The binder covers a patch of an iron-sulfur cluster assembly accessory protein from a Chloroflexota bacterium where a helix, several strands and their loops come together. Every structure here is computed, and every effect on binding comes from a model's assessment of the interface rather than from measurement.

Target sequence: MITLTDAARTRLLEMLKAEGHEGYAIRLRVRGRDNRNYVYDFRPVKHSDKGAGDEVVDADGLTIYLDPATAQRVQGATVGLSVEQMGRLVIDNPNTVWQDEAASAVADLIEDRINPSIAVHGGRVALVDYDEHIAYIDMQGGCQGCGLATVTLRQGIERLILDEVPTVKSIVDVTAHEQGENPFFRRGQEGGSPLIKE

Starting minibinder, 76 residues: RRRRRRFRRVRIRLRDYPGSLWYILQFLLNIDDDDDDFELRITLDGENVVFDFDNDRLYRRFLRFLRRLRRRLRRQ

Folding the sequences together gives this model.
């Protein structure tokens, strides 16, 4: 079961009203993974759209539906507002994101070493899926703007991961590299195998 | 402190972007923040939602997100 702070509940009710969905429920879904965190989706839904087996959270005038898989992944989480970034909804989730130790180690390496080193250039890398010794990564932000420098950066990141986490056999880059490309090619965020883009 | 002098503003008219607040919420939920003085303010103005950013990196990332969102909404 999740908990909502009063501030988060109020913000979500405001959003429902602003979008013409006053009185609707909200569906919270875990839609994928990004390094050490789950990726979430909130959507307004009609109360008639409750699924069989959904967990129902009643937060004092706001109803939230969780499908069974999401309910497990957000057990004990709190939805609140950020103190540092005023008005931003955040989820504090105590659950383990990656069950595979190698996947967890890759996520840790990316967050602890890789991302800090490339943040000054606006770059970011995310582990988004892991399956059978294959790590699927998404290169975001400034990583995309440099062409040749981007290729060299990717190769360096891949080499570092393979060296530091020997269980990983290969790295697949699933980044949608495009200005104006199809943003829907990133399909691996719910545990599927994403397509390789070249 | 520079955030009060260099805000970058994005204004979205809700009528032009039905359901956009939920996609924007999803985007903002999944930003792994720095511990820097990133300020983000979200103001609903009846018909508009206004975002004020004090950091160019987040602002540019948000603009890229909005371009993707706009393409999705146009296909409807």
């Amino acid at each position: 079961m999740i908990t909502l702070t009063d501030a988060a509940r109020t913000r979500l009710l405001e959003m429902l009203k602003a979008e013409g969905h006053e009185g609707y429920a909200i569906r919270l879904r875990v839609r994928g993974r990004d390094n050490r965190n789950y990726v979430y989706d909130f959507r307004p839904v009609k109360h008639s759209d409750k699924g069989a087996g959904d967990e129902v959270v009643d937060a004092d005038g706001l109803t939230i539906y969780l499908d069974p898989a999401t309910a497990q992944r957000v057990q004990g989480a709190t939805v609140g507002l950020s103190v540092e970034q005023m008005g931003r909804l955040v989820i504090d989730n105590p659950n383990t994101v990656w069950q595979d130790e190698a996947a967890s180690a890759v996520a840790d390496l990316i967050e602890d070493r890789i991302n800090p080193s490339i943040a000054v250039h606006g770059g970011r890398v995310a582990l988004v899926d892991y399956d059978e010794h294959i790590a699927y990564i998404d290169m975001q932000g400034g990583c995309q703007g440099c062409g040749l420098a981007t290729v060299t950066l990717r190769q360096g990141i891949e080499r570092l991961i393979l060296d530091e986490v020997p269980t990983v056999k290969s790295i697949v880059d699933v980044t949608a590299h495009e200005q104006g490309e199809n943003p829907f090619f990133r399909r691996g965020q719910e545990g599927g195998s994403p397509l390789i883009k070249e | 402190r520079r955030r009060r002098r260099r805000f970058r503003r994005v204004r979205i008219r809700l009528r032009d972007y039905p359901g956009s607040l939920w996609y924007i919420l999803q985007f903002l939920l999944n930003i792994d923040d720095d511990d820097d003085d990133f300020e983000l303010r979200i103001t609903l103005d009846g018909e508009n939602v206004v975002f004020d950013f004090d950091n160019d990196r987040l602002y540019r990332r948000f603009l890229r997100f909005l371009r993707r969102l706009r393409r999705r909404l146009r296909r409807q």

The binder's first helix lies against target residues M15, E19, V39 to P44 and R88 to I91. Its second strand passes target M86, and its second helix reaches target P183 and F184. Each mutant is compared with the parent, the best design up to that point. Mutations always refer to the binder.

S20A/L21A/Y23E changes the start of the first helix, where L21 packs against target M15 and E19, while S20 and Y23 only graze target E19 and R43. The mutant is predicted to bind far worse. It cannot be placed with confidence, and losing the leucine's cover over M15 is a plausible cause.

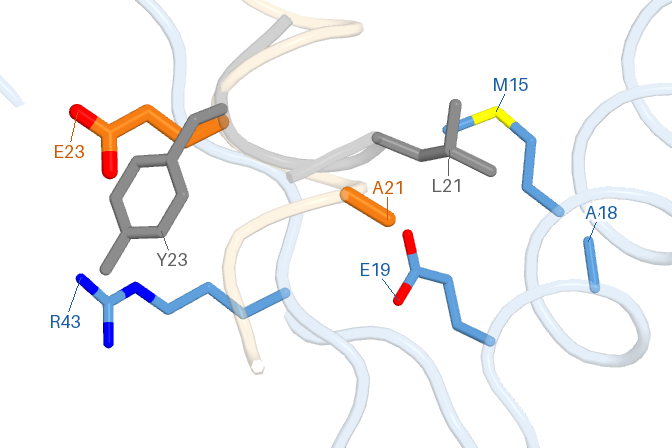
L21A and Y23E on the parent's pose near target M15, E19 and R43, with old side chains gray, new ones orange and target residues blue. Each close-up shows one of several predicted models, with close polar atoms joined by dashes; only those that persist from model to model count as bonds in the text.

In P18R/Q26D/L28W, the original P18 skims target E19, Q26 rests on target D41, and the backbone of L28 hydrogen-bonds to target R88. This is a much poorer predicted binder, with no reliable pose. An aspartate beside D41 would bring like charges together, though the bulky tryptophan could also be at fault.

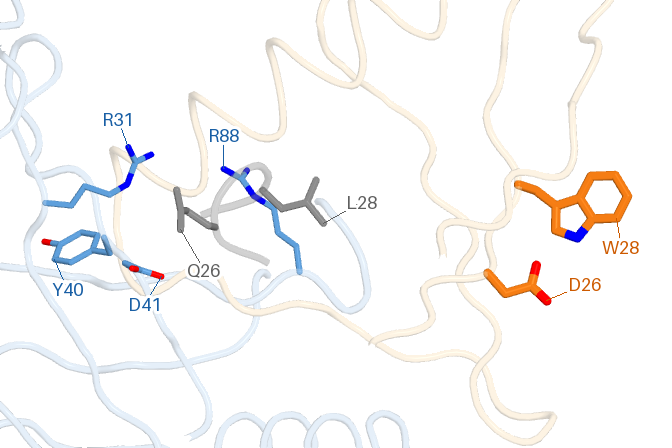
L28W and Q26D overlaid on the parent's pose, with target Y40, D41 and R88.

L28I/L29I/D32L/R71V alters L28 along with L29, which sits among target Y40, F42, V90 and I91. D32 lies near the like-charged target E111, and R71 has no steady partner. Predicted binding is worse. The binder adopts a different pose, with I29 against target I118, H121 and L153. Two adjacent beta-branched residues may fit the original site poorly.

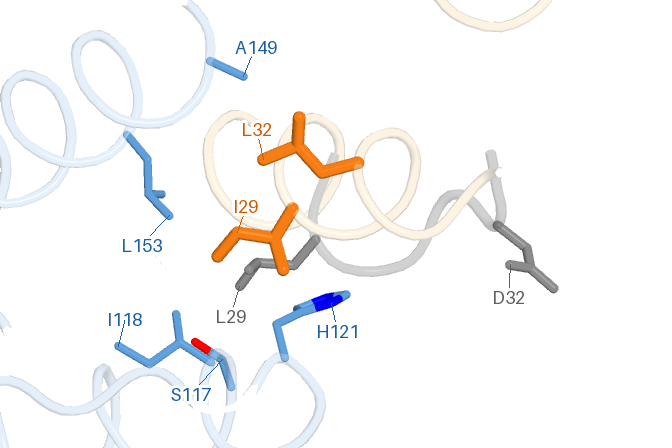
L29I and D32L near target I118, H121, A149 and L153, with the parent laid onto the new pose.

G19S/L44F/R67I replaces G19, whose backbone hydrogen-bonds to target E19; L44, which brushes target E14 and A18; and R67, which has no lasting contact. The mutant is predicted to bind much worse, and its placement is uncertain. The turn into the helix may need glycine's flexibility, or phenylalanine may crowd the target helix.

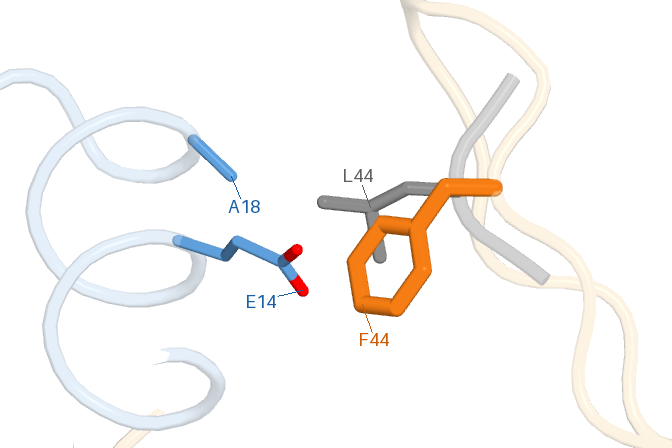
L44F on the parent's pose beside target E14 and A18.

P18L/E39L/R57K/R64E involves little of the interface: P18 lightly touches target E19, and the other three have no regular partners. The result is a far poorer predicted binder. No dependable pose emerges, and the parent's contacts do not explain why.

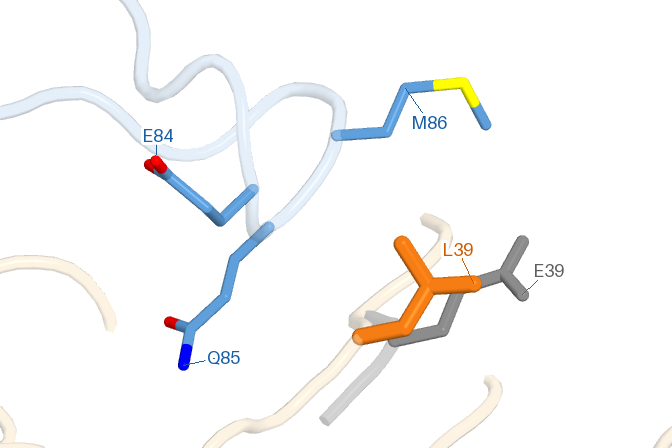
E39L overlaid on the parent's pose near target E84, Q85 and M86.

P18K/R64L/R68E revisits P18 and R64 and also changes R68, which leans on target P183. Predicted binding is about the same. E68 lies against target F185, L28 gains packing on target R88, and neither K18 nor L64 holds a contact. The proline and these two arginines therefore appear replaceable.

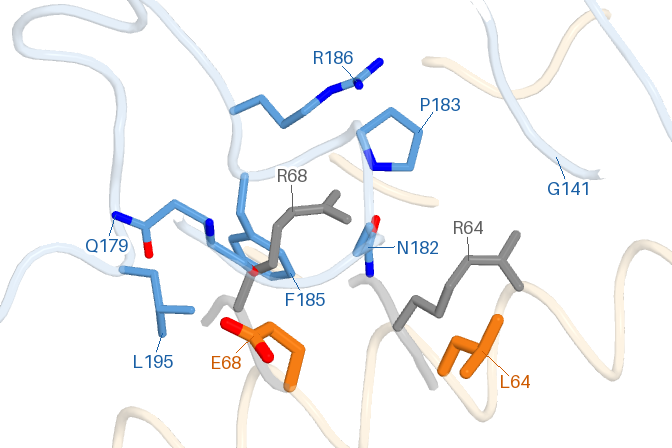
R68E and R64L with target P183, F185 and nearby residues.

P18S/W22F/L25M/D33L pairs another change at P18 with changes to three contact residues. W22 nestles among target L12, M15, L16, E19, I26, F42 and P44; L25 packs on target M15, F42 and L89; and D33 forms a salt bridge with target R88. The mutant is predicted to bind far worse and has no trustworthy pose. Phenylalanine probably underfills the tryptophan's pocket, although that mutation is never tested alone.

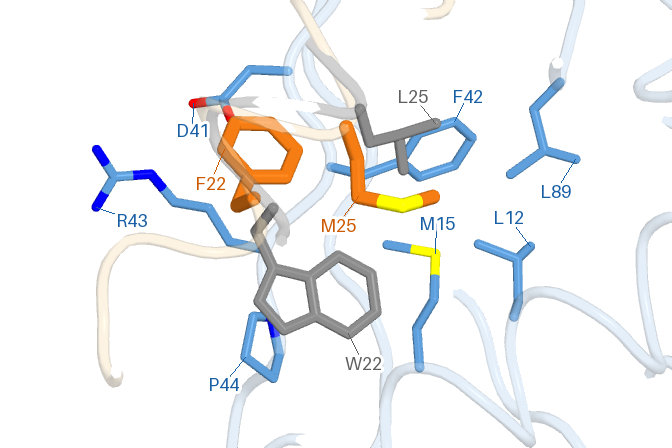
W22F and L25M on the parent's pose among target L12, M15, F42, P44 and L89.

L14G/L28A/R41L shortens L14, at the fringe of target A18 and E19; L28, backbone-bonded to target R88; and R41, which lies on target M86. It is a much poorer predicted binder. With no confident placement the cause is unclear, but removing two leucines could weaken the binder's own packing.

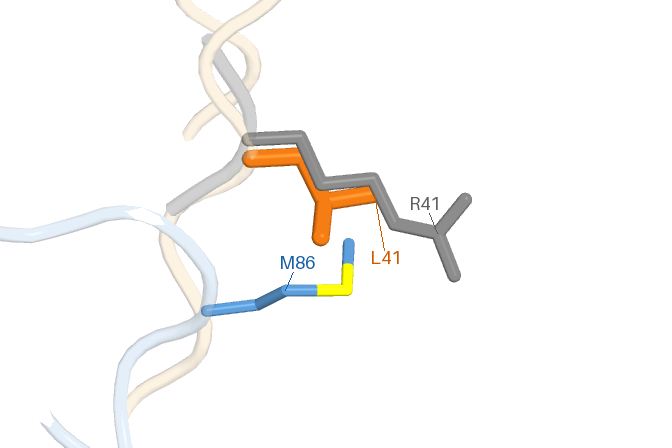
R41L overlaid on the parent's pose next to target M86.

L25F/E39V/R68D puts a ring in place of the leucine touching target M15, F42 and L89. It also replaces E39, which has no steady contact, and R68, which rests on target P183. Predicted binding is far worse, and the pose is unresolved. Since position 68 has already accepted an acid, suspicion falls more on the other two mutations.

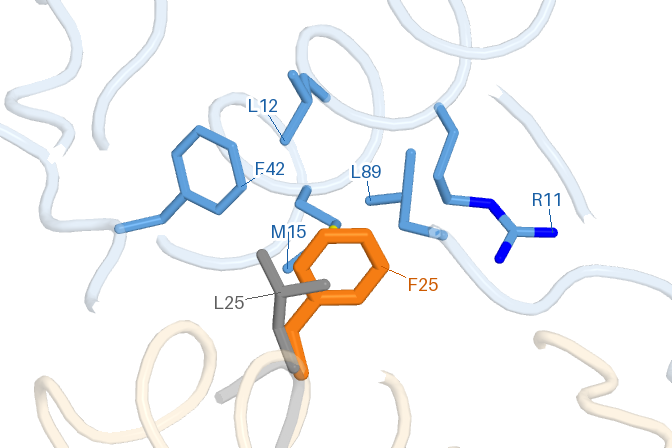
L25F on the parent's pose with target R11, M15, F42 and L89.

In G19Y/I31Q/R72Y, the outgoing G19 and I31 make backbone hydrogen bonds to target E19 and R88 respectively, and R72 packs on target F184. This mutant is predicted to bind much worse, without a credible pose. Both mutants lacking G19 fare badly, consistent with a turn that needs glycine, though each carries other changes.

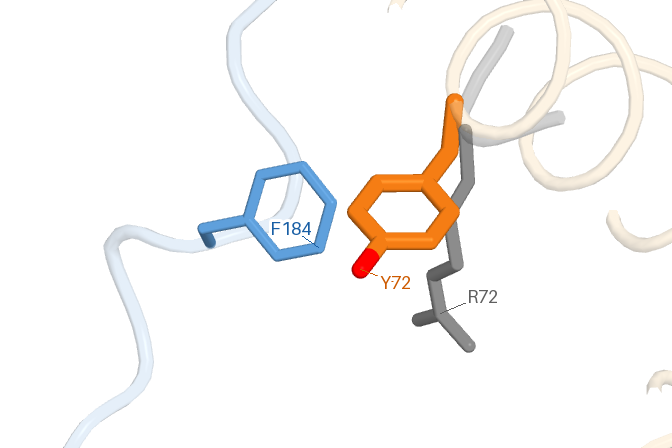
R72Y overlaid on the parent's pose beside target F184.

L14E/L29M/N30Q/I31L combines a change at the peripheral L14 with three at the end of the first helix. There L29 fills the patch around target Y40 and F42, N30 touches target V39 and hydrogen-bonds to the Y40 backbone, and I31 bonds to target R88. A far poorer predicted binder results, with no clear placement. The longer glutamine may miss the asparagine's hydrogen bond, and an acid at 14 may be repelled by target E19.

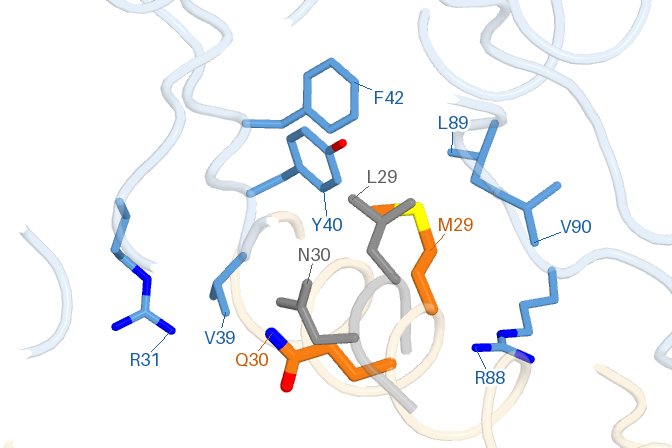
L29M and N30Q on the parent's pose near target V39, Y40, F42 and V90.

L25W/N30R/R64H enlarges L25, next to target M15, F42 and L89, and N30, on target V39 and Y40, while swapping the unengaged R64. The mutant is predicted to bind worse. Its pose is uncertain, but either larger side chain could crowd a close fit.

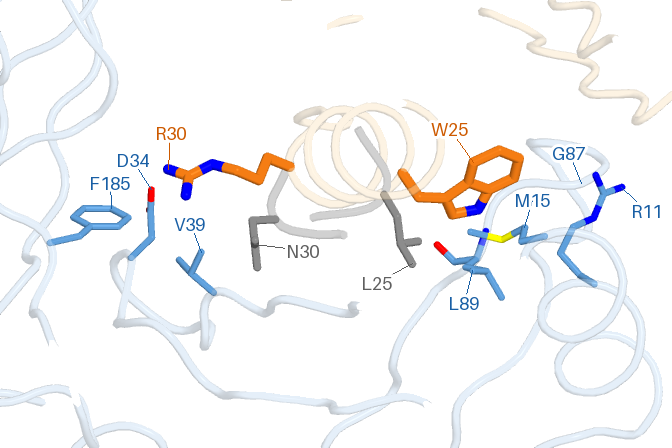
L25W and N30R with target R11, M15, V39 and L89.

L29F/D32P/L40M changes L29 in its hydrophobic patch, D32 near target E111, and L40, which just reaches target Q85 and M86. It is predicted to bind about as well as the parent. F29 keeps the leucine's partners and adds target L89, P32 meets target R124, and M40 packs on target Q85 and R88 and pairs with the M86 backbone. Binder D34 gains a salt bridge to R124 while D33 loses its own to R88, so gains and losses may cancel.

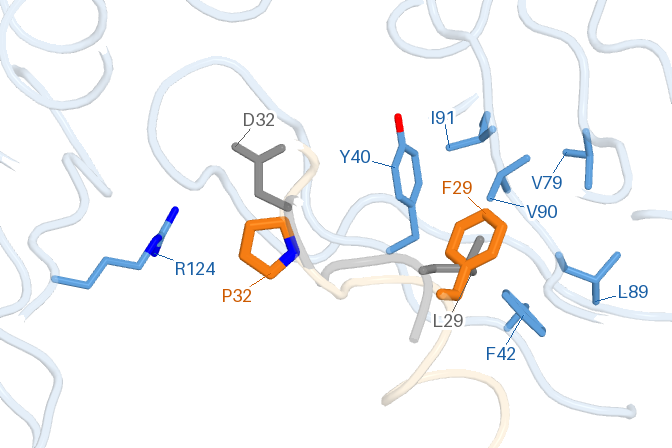
L29F and D32P with target Y40, F42, L89, V90, I91 and R124.

L25I/D33N/E39A/R64L alters L25, on target M15, F42 and L89, and neutralizes D33, the salt-bridge partner of target R88. E39 and R64 have no steady contacts. This is a poorer predicted binder. The pose shifts, I25 no longer reaches F42, and binder R41 leaves target M86. N33 still hydrogen-bonds to R88, and thinner packing may account for the decline.

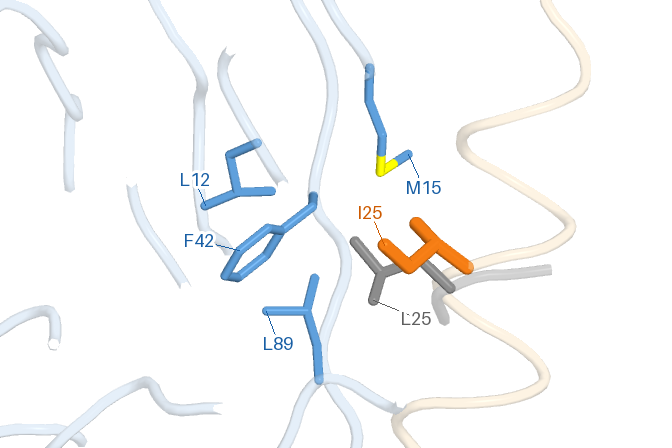
L25I among target L12, M15, F42 and L89.

Y17R/Y23E/Q26N/I42V replaces Y17, which holds no contact; Y23, which grazes target R43; Q26, which rests on target D41; and I42, which skims target R11 and G87. The mutant is predicted to bind better and becomes the parent. E23 forms a salt bridge with R43, and N26 hydrogen-bonds to D41 and the target F42 backbone. V42 packs on G87 and pairs backbone to backbone with target M86, while R17 stays unengaged. Better polar matching probably helps, though no single mutation can be credited, and Y23E also appeared in a much poorer mutant alongside S20A/L21A.

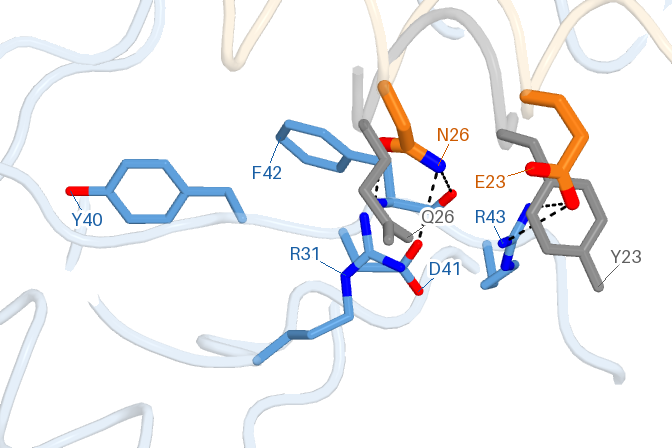
Q26N and Y23E with target D41, F42 and R43.

L25Y/I31L/D33P changes L25, still against target M15, F42 and L89; I31, backbone-bonded to target R88; and D33, which has no steady contact in this parent. It is a better predicted binder, and all three mutations are carried forward. In a shifted pose, Y25 packs on target R11, M15 and L89 and hydrogen-bonds to R11. L31 keeps the backbone bond, P33 makes no lasting contact, and binder L44 gains target M15. Tyrosine's hydroxyl may offer what phenylalanine and tryptophan could not, although those were tried in another parent with other mutations.

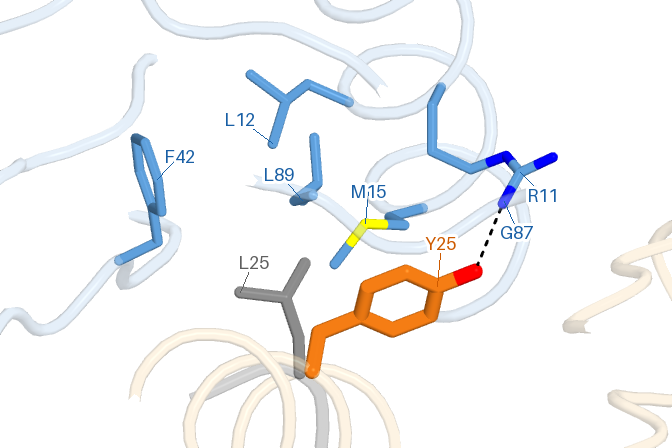
L25Y with target R11, M15, F42 and L89.

I12V/L21A/Y25L trims I12, which has no regular target partner, and L21, on target M15 and E19, and removes the tyrosine bonded to target R11. Predicted binding is worse. The pose moves, L25 regains target F42 but loses R11, A21 loses M15, and binder G19 no longer bonds to E19. New contacts around target R88, L89 and N37 apparently fail to make up for a looser hold on the target helix.

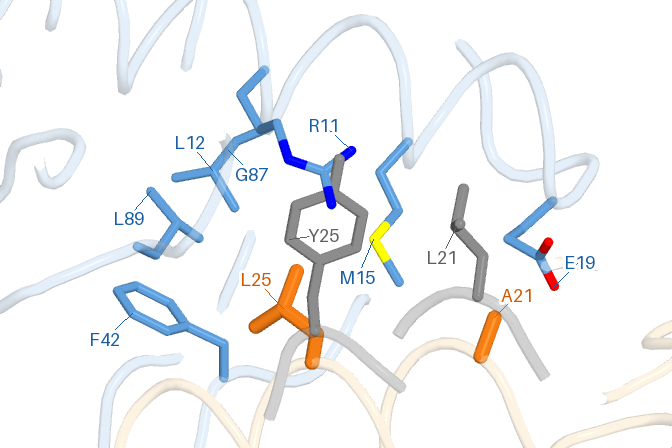
Y25L and L21A with target R11, M15, E19 and F42.

S20T/L21E/R75E replaces S20 and L21, both backbone-bonded to target E19 in this parent, with L21 also covering target M15. R75 only brushes target E181. The mutant is predicted to bind far worse. E21 sits close to the like-charged E19, T20 loses contact, and the shifted pose breaks the bonds from binder G19 to E19 and from Y25 to target R11. Charge repulsion and lost hydrophobic packing are the likely reasons.

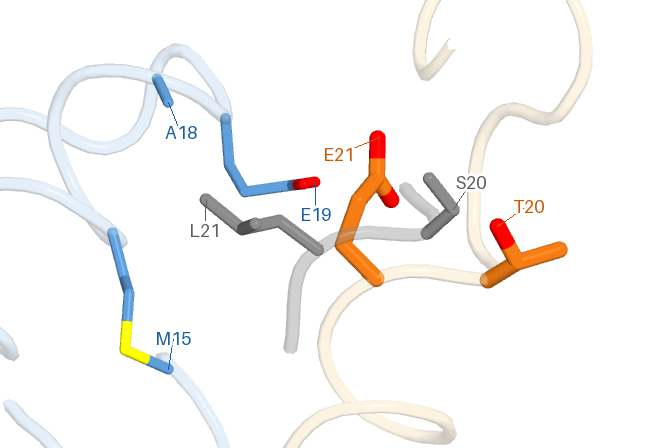
L21E and S20T beside target M15, A18 and E19.

The best design overall carries Y17R/Y23E/L25Y/Q26N/I31L/D33P/I42V. It is a far better predicted binder than the starting design, and its interface is modelled with confidence.

Final sequence: RRRRRRFRRVRIRLRDRPGSLWEIYNFLLNLDPDDDDFELRVTLDGENVVFDFDNDRLYRRFLRFLRRLRRRLRRQ

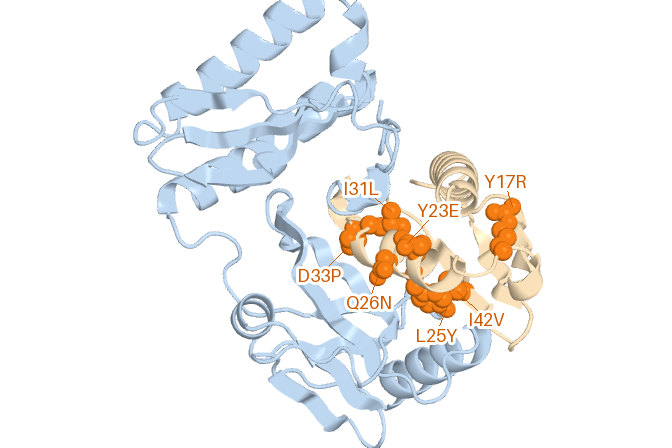
The final complex, with the target pale blue, the binder pale orange and side chains that differ from the start as orange spheres.

For this target, the predictions favor an interface built on the binder's first helix. Binder G19, S20 and L21 offer backbone hydrogen bonds to target E19, and L21 adds a hydrophobic side chain over M15. Position 22 suits a large aromatic, with tryptophan filling the pocket between the target's helix and F42. Tyrosine at 25 combines packing with a hydrogen bond to target R11, and leucine or phenylalanine at 29 covers target Y40, F42, V90 and I91. Short neutral amides at 26 and 30 match target D41 and the neighboring backbone.

Around that core, the backbones of binder L28 and L31 hold target R88, and L40 and V42 pair with the target M86 backbone. The E23 salt bridge is not among the final design's steady contacts, and positions 18, 64 and 68 tolerate some change.

The predictions argue against acids at 21 or 26, facing target E19 or D41, and against shrinking L21 or W22, replacing G19, or lengthening N30. Because every mutant combines several mutations, these preferences remain inferences.